# Designing a minibinder against a Mut7-C RNase domain

A binder at this site has to satisfy two kinds of chemistry. An exposed strand offers backbone groups that need hydrogen-bond partners, while the helices and loops around it mix hydrophobic side chains that favor burial with charged ones that favor water. The target is a Mut7-C RNase domain-containing protein from a Thermoplasmata archaeon.

Target sequence: MLMADNMLGTLAKWLRVAGVDCEYADGMDDEELLEVASGGRTVLTRDRLLAQRCGDMGLYIPSDDLEEQLVQVMKAFPDATEGGPLSRCLVCNVPVETASPGDVDGSVPEGVMERHQEFWMCPRCGRAYWAGSHVDDMLNRLSAIKERARERPDEGPA

The starting binder has 65 residues, with three strands and a helix.

Starting sequence: QKPFAFAETYEGKTYVFELAIGENGIPLIYAFEEENYGYDEEDYEENSLSQEEAYELFDEVLSQQ

The two are predicted to dock like this:
Amino acid sequence: MLMADNMLGTLAKWLRVAGVDCEYADGMDDEELLEVASGGRTVLTRDRLLAQRCGDMGLYIPSDDLEEQLVQVMKAFPDATEGGPLSRCLVCNVPVETASPGDVDGSVPEGVMERHQEFWMCPRCGRAYWAGSHVDDMLNRLSAIKERARERPDEGPA
Amino acid sequence: QKPFAFAETYEGKTYVFELAIGENGIPLIYAFEEENYGYDEEDYEENSLSQEEAYELFDEVLSQQ
């Protein structure tokens, strides 16, 4: 379970796309983030001193490139994506659940209801999801990032 | 496969978002006003918001209170 500090909002969003449980530390100061780390969430930060203060529950993110950030996180936490891509609500960070067309009626444009039979829904906010036209490209990209993280020599014998 | 698209009402208008990764690995967010979201999806570029507008709106949605 991860917590991205306020410098890593874009990373947090895309980790959720990949199915990673990542909270976003909007408005937390260093003392609050240290409490989060002691509570068992790894703090992701571009602040080297904060990462050192978090100890084993801190991960310093030196790159400002999103792809490199994603590779680093997935290398450090290879099991974090076990739920698979797009298994979580992008807004609420909770797992989505399968839903029938009847469950999402009124929440989904009528044209989408006519073309799709498979839906997922956030149990917290009720957002409905379906497969878009770019789904395959995004899944292939996220899978490639995950494979790079597992194959890097500095992964160790883990 | 997992879902990549969703709809959200913001300030009285309904939008459809699609999430994609571009060929260079750059994340792409497509956003459409509901009435412009095509059934065949072949006209995405003509009917979508600019990329900058889509990112701004997506960030506002993710900041839901």

All structures and binding changes described here are computational predictions, not experimental observations. Each trial makes one change to the parent sequence, meaning the best design so far. Changed positions always belong to the binder.

## Trial 1: E to Q at position 18

Predicted binding is reduced. In the parent sequence, E18 on the second strand lies against target G132 and hydrogen-bonds to target S133, including its backbone. The Q variant has no reliable pose, so its contacts cannot be read. A charged carboxylate may accept these hydrogen bonds better than a neutral amide does, and E18 stays.

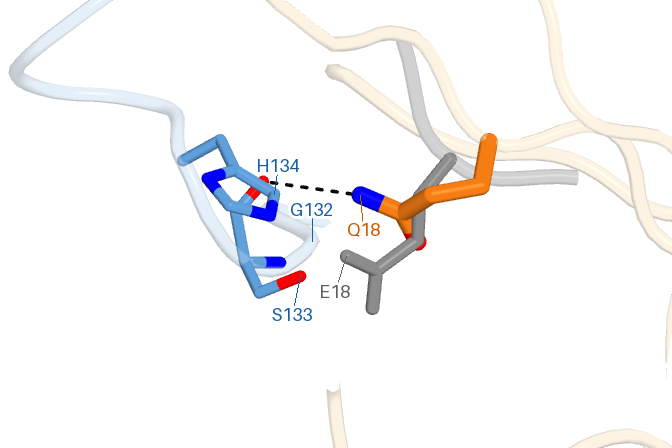
E to Q at position 18 near target G132, S133 and H134, with the old side chain gray, the new one orange and target residues blue. Dashes in these pictures mark polar contacts in a single prediction; only those that persist from model to model count as bonds in the text.

## Trial 2: A to L at position 5

This change is expected to hurt greatly. A5, on the first strand, rests against target W130 and pairs with it backbone to backbone. With L, the model cannot place the binder confidently. One possible reason is that a larger side chain does not fit where the strands meet. The change is discarded.

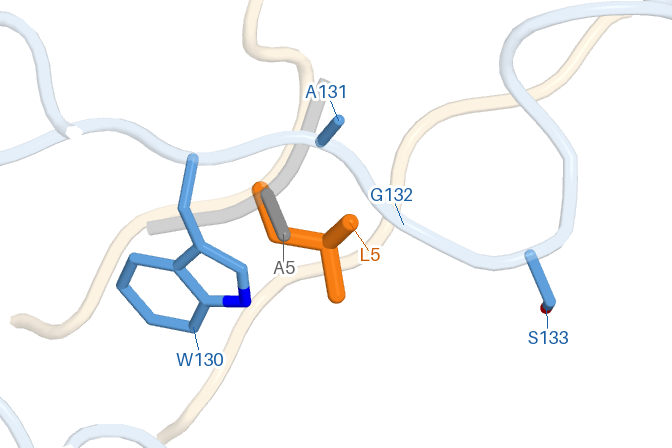
A to L at position 5, beside target W130, A131, G132 and S133.

## Trial 3: P to S at position 3

Predicted binding is greatly improved. P3, on the first strand, packs against target W120, Y129 and W130, whereas S3 hydrogen-bonds to the backbone of target G132. Binder Y55 also reaches target W14 and binder D59 reaches target T10, while binder F58 leaves target L90.

Proline restricts the backbone and lacks an amide hydrogen. Serine supplies that hydrogen along with a small hydroxyl group, which probably suits an exposed strand better. This variant becomes the parent sequence.

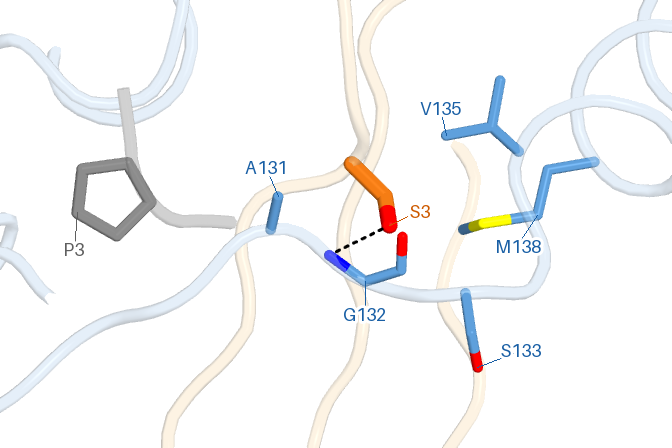
P to S at position 3, with the old binder laid onto the new pose near target G132, S133 and V135.

## Trial 4: I to R at position 26

Predicted binding is essentially unchanged. I26, on the third strand, touches target E67, L142 and K146. R26 keeps only E67, with which it forms a salt bridge. The new charge pair may simply offset the lost packing, and the parent sequence is retained.

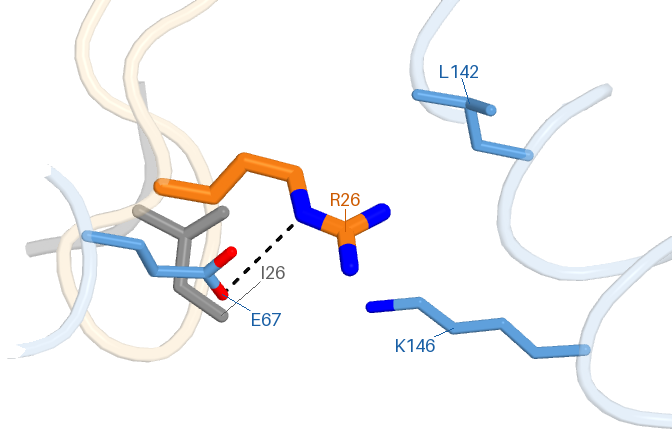
I to R at position 26, with target E67, L142 and K146.

## Trial 5: Y to E at position 44

The model predicts little difference in binding. Both side chains at this loop position lie against target H134 and D137, but E44 brings a negative charge close to that of D137. A flexible loop may let water soften the repulsion. The change is not kept.

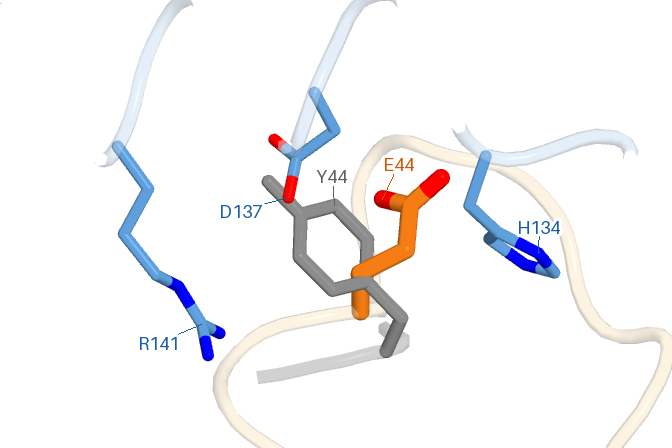
Y to E at position 44, near target H134, D137 and R141.

## Trial 6: G to W at position 25

This change is expected neither to help nor to hurt. G25, on the third strand, only grazes target L70 and M74, while W25 packs against both and against V71 and T81. Elsewhere, binder I26 loses target K146, and binder G38 loses its backbone hydrogen bond to target R115. Covering more hydrophobic surface brings no net gain here, so G25 stays.

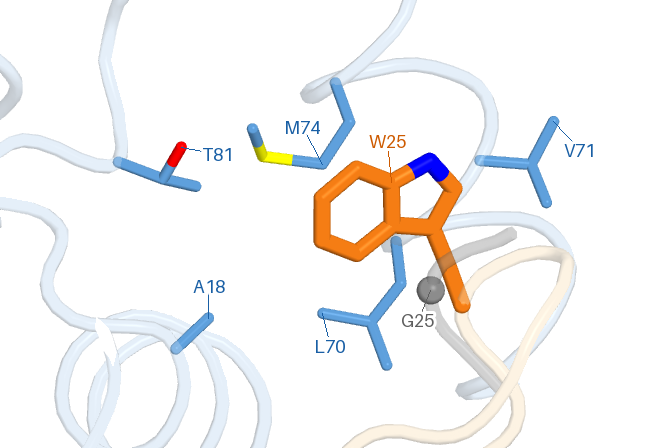
G to W at position 25, among target L70, V71, M74 and T81.

## Trial 7: F to M at position 58

Predicted binding stays about level. F58, in the helix, contacts target K13 and W14, and M58 retains only W14. A flexible hydrophobic chain seems an adequate substitute for the ring, even though a few contacts elsewhere disappear. The parent sequence keeps F58.

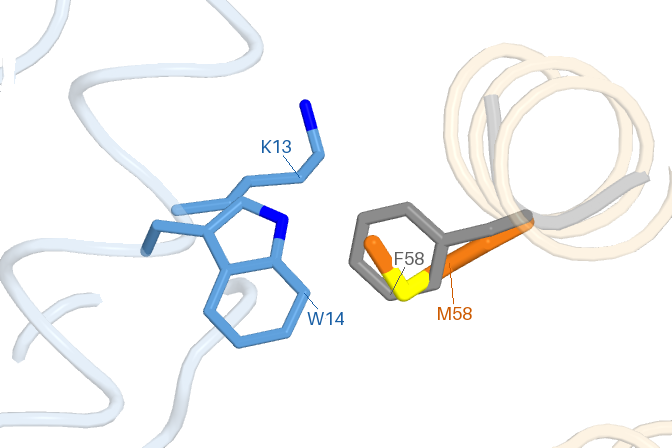
F to M at position 58, beside target K13 and W14.

## Trial 8: K to R at position 2

No appreciable change in binding is predicted. K2, on the first strand, brushes target P85 and V135, while R2 settles against target L86. Both side chains are long and positive, and neither forms a salt bridge with the target, which may explain their equivalence. K2 remains.

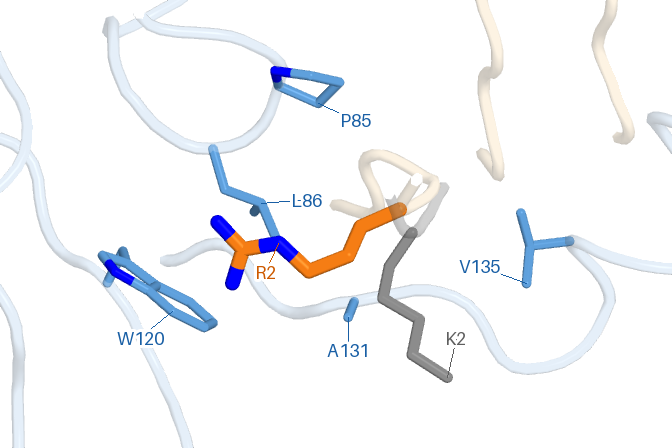
K to R at position 2, near target P85, L86 and V135.

## Trial 9: A to F at position 5

Predicted binding is sharply reduced. F5 preserves the backbone pairing and packing that A5 has with target W130, and it adds contact with target A131 and G132. However, the pose shifts. Binder S3 loses its hydrogen bond to target G132, and binder E18 loses both its packing on G132 and its bond to the backbone of target S133.

Together with the L variant, this suggests that bulk at position 5 disturbs the fit along the target strand. The change is rejected.

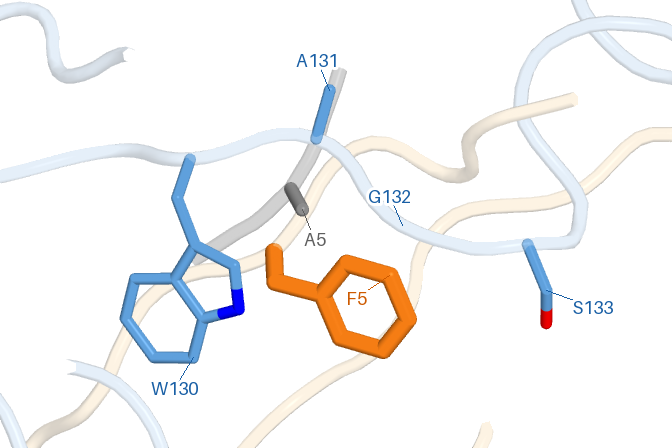
A to F at position 5, against target W130, A131 and G132.

## Trial 10: Y to R at position 30

This change is expected to help. Y30, on the third strand, packs against target H134 and M138 and hydrogen-bonds to target D137 and R141. R30 keeps only the M138 packing and sits near the like charge of R141, so its own contacts do not explain the gain.

The benefit may come from rearrangement nearby. Binder E18 releases target H134, while binder Q1 hydrogen-bonds to H134 and pairs with the backbone of target V135. Binder S3 pairs with the backbone of target S133, adding to the bonding along the strand. R30 joins S3 in the parent sequence.

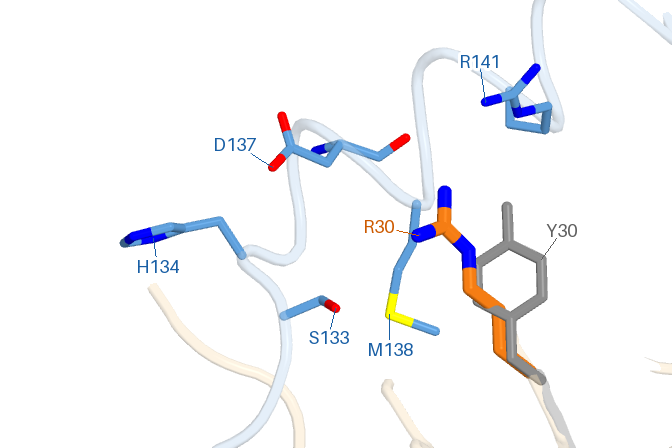
Y to R at position 30, with target H134, D137, M138 and R141.

## Trial 11: G to L at position 22

Predicted binding is improved. G22, on the second strand, has no lasting contact with the target, whereas L22 packs against target L139. Burying these leucines against each other is a plausible source of the gain.

Other contacts move too. Binder Y44, Y55 and F58 gain target R141, L66 and L90, respectively, while binder I21 loses target M74 and binder P27 loses target L66. L22 is carried forward.

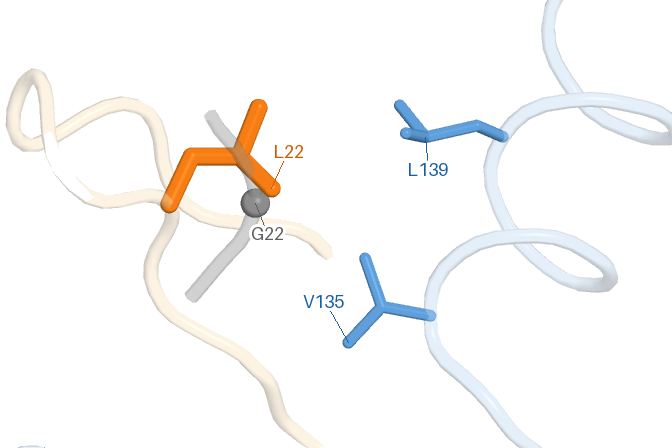
G to L at position 22, near target V135 and L139.

## Trial 12: I to V at position 29

This change is expected to hurt. Both side chains pack against target W14 from the third strand, while target L66 trades its contact with binder Y55 for one with binder P27. Valine is one methylene group smaller and may fill the space beside the tryptophan less well. I29 is retained.

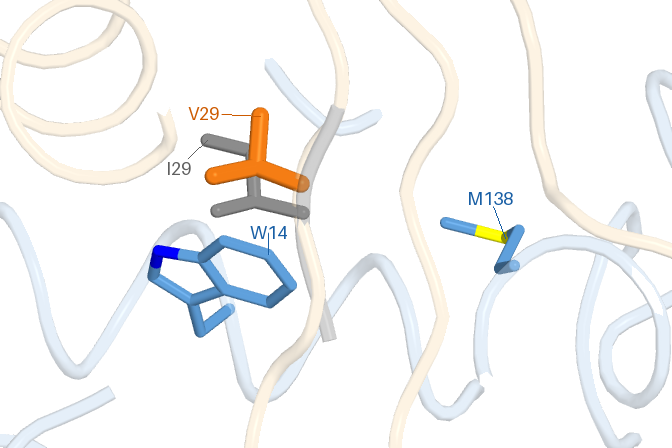
I to V at position 29, beside target W14 and M138.

## Trial 13: N to S at position 24

Predicted binding is effectively unchanged. N24 lies in a loop and makes only glancing contact with target V71, as does S24. Exchanging small polar groups at the rim appears to matter little, and the parent sequence stands.

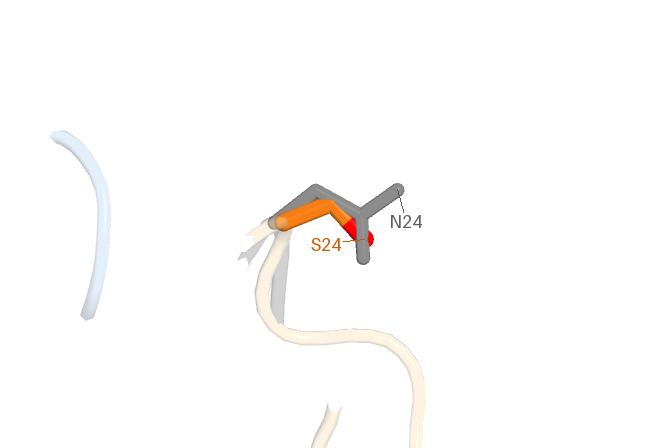
N to S at position 24, with no target residue close enough to draw.

## Trial 14: Y to D at position 44

The prediction for binding hardly moves. Y44 now rests against target R141, and D44 adds a salt bridge to that contact, while binder R30 loses target M138. Exposed charge pairs often yield little because both partners give up water. As with E at this position, there is no advantage, so Y44 stays.

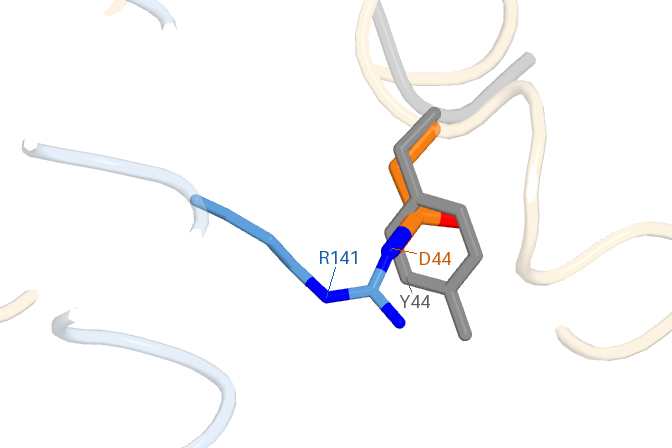
Y to D at position 44, next to target R141.

## Trial 15: A to V at position 7

Binding is predicted to be much the same. On the first strand, A7 and V7 both pack against target P109 and W130. This position evidently has room for a slightly larger side chain, but V reaches no new partner and is not adopted.

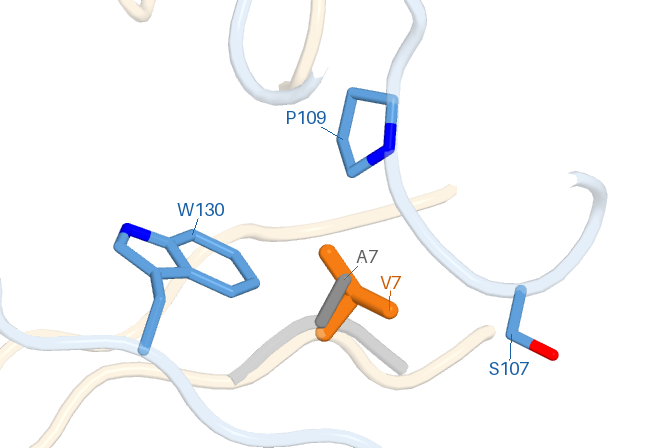
A to V at position 7, near target S107, P109 and W130.

## Trial 16: I to F at position 26

No clear effect on binding is expected. In the current parent sequence, I26 contacts only target E67. F26 also reaches target L142, while binder Y44 loses target R141. Since both a charged and an aromatic replacement are neutral, this position appears permissive. I26 remains.

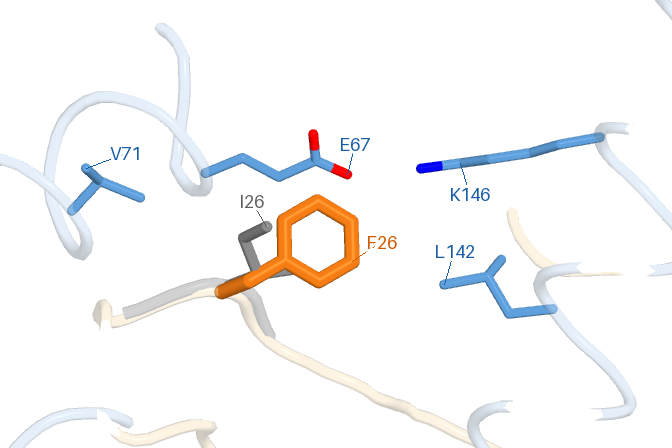
I to F at position 26, with target E67, V71, L142 and K146.

## Trial 17: E to S at position 23

Predicted binding holds steady. Neither side chain at this loop position stays in touch with the target, so removing the charge probably alters little at the interface. The change is set aside.

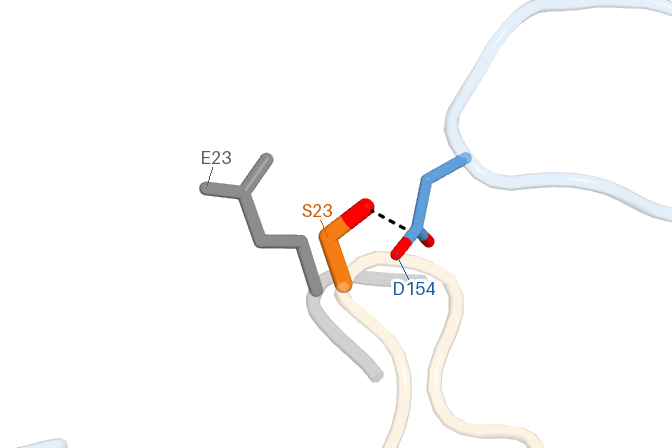
E to S at position 23, shown with target D154.

## Trial 18: E to L at position 45

This change leaves predicted binding about where it is. E45, in a loop, packs against target I145 and forms a salt bridge with target R148. L45 instead lies against target R141 and A144. The two arrangements seem to be of similar value, and E45 is kept.

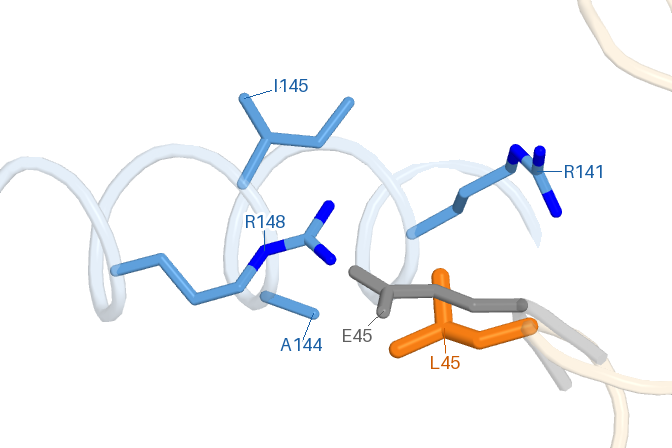
E to L at position 45, along target R141, A144, I145 and R148.

## Trial 19: N to H at position 24

Predicted binding shows no real change. H24, like N24 and S24, only skims target V71. The ring finds no new partner from this loop, and the parent sequence stays as it is.

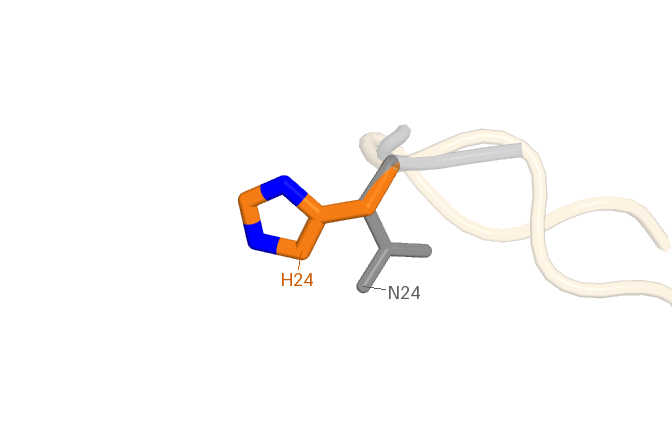
N to H at position 24, with no target residue near enough to be shown.

## The resulting design

The best design combines P to S at position 3, Y to R at position 30 and G to L at position 22. Its predicted binding is greatly improved over the start, and its interface is modelled with confidence.

Final sequence: QKSFAFAETYEGKTYVFELAILENGIPLIRAFEEENYGYDEEDYEENSLSQEEAYELFDEVLSQQ

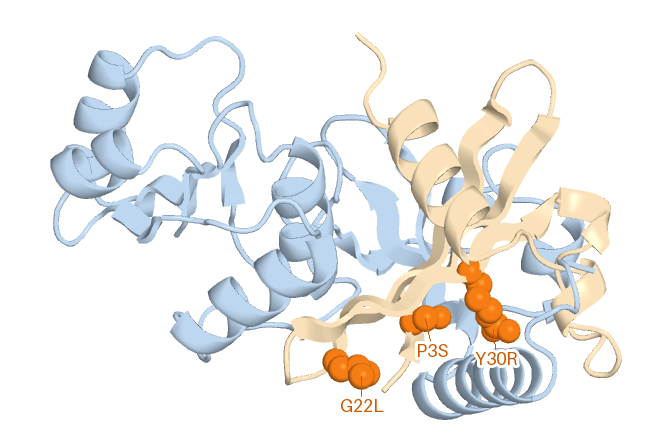
The final complex, with the target pale blue, the binder pale orange and side chains that differ from the start as orange spheres.

## What this target wants

The predictions favor a binder that pairs its backbone with the target from W130 to V135. Binder positions 1, 3 and 5 supply this pairing. Position 3 prefers S to P, and position 5 favors a side chain as small as A. Binder E18 supports the pairing through hydrogen bonds to target S133. R is favored over Y at position 30, perhaps because it lets this region rearrange.

Hydrophobic packing carries much of the remaining interface. The model favors L at position 22 against target L139, and I at position 29 against target W14. Binder L19, I21, P27, Y55 and F58 also surround W14, while binder F4 and F6 cover target L90 and Y129, although of these only position 58 is varied in the trials.

The changes to avoid are bulk at position 5, a neutral amide at position 18 and a shorter side chain at position 29. Binder positions 2, 7, 23 to 26, 44, 45 and 58 tolerate the replacements tried, but new salt bridges or extra packing there bring no predicted gain.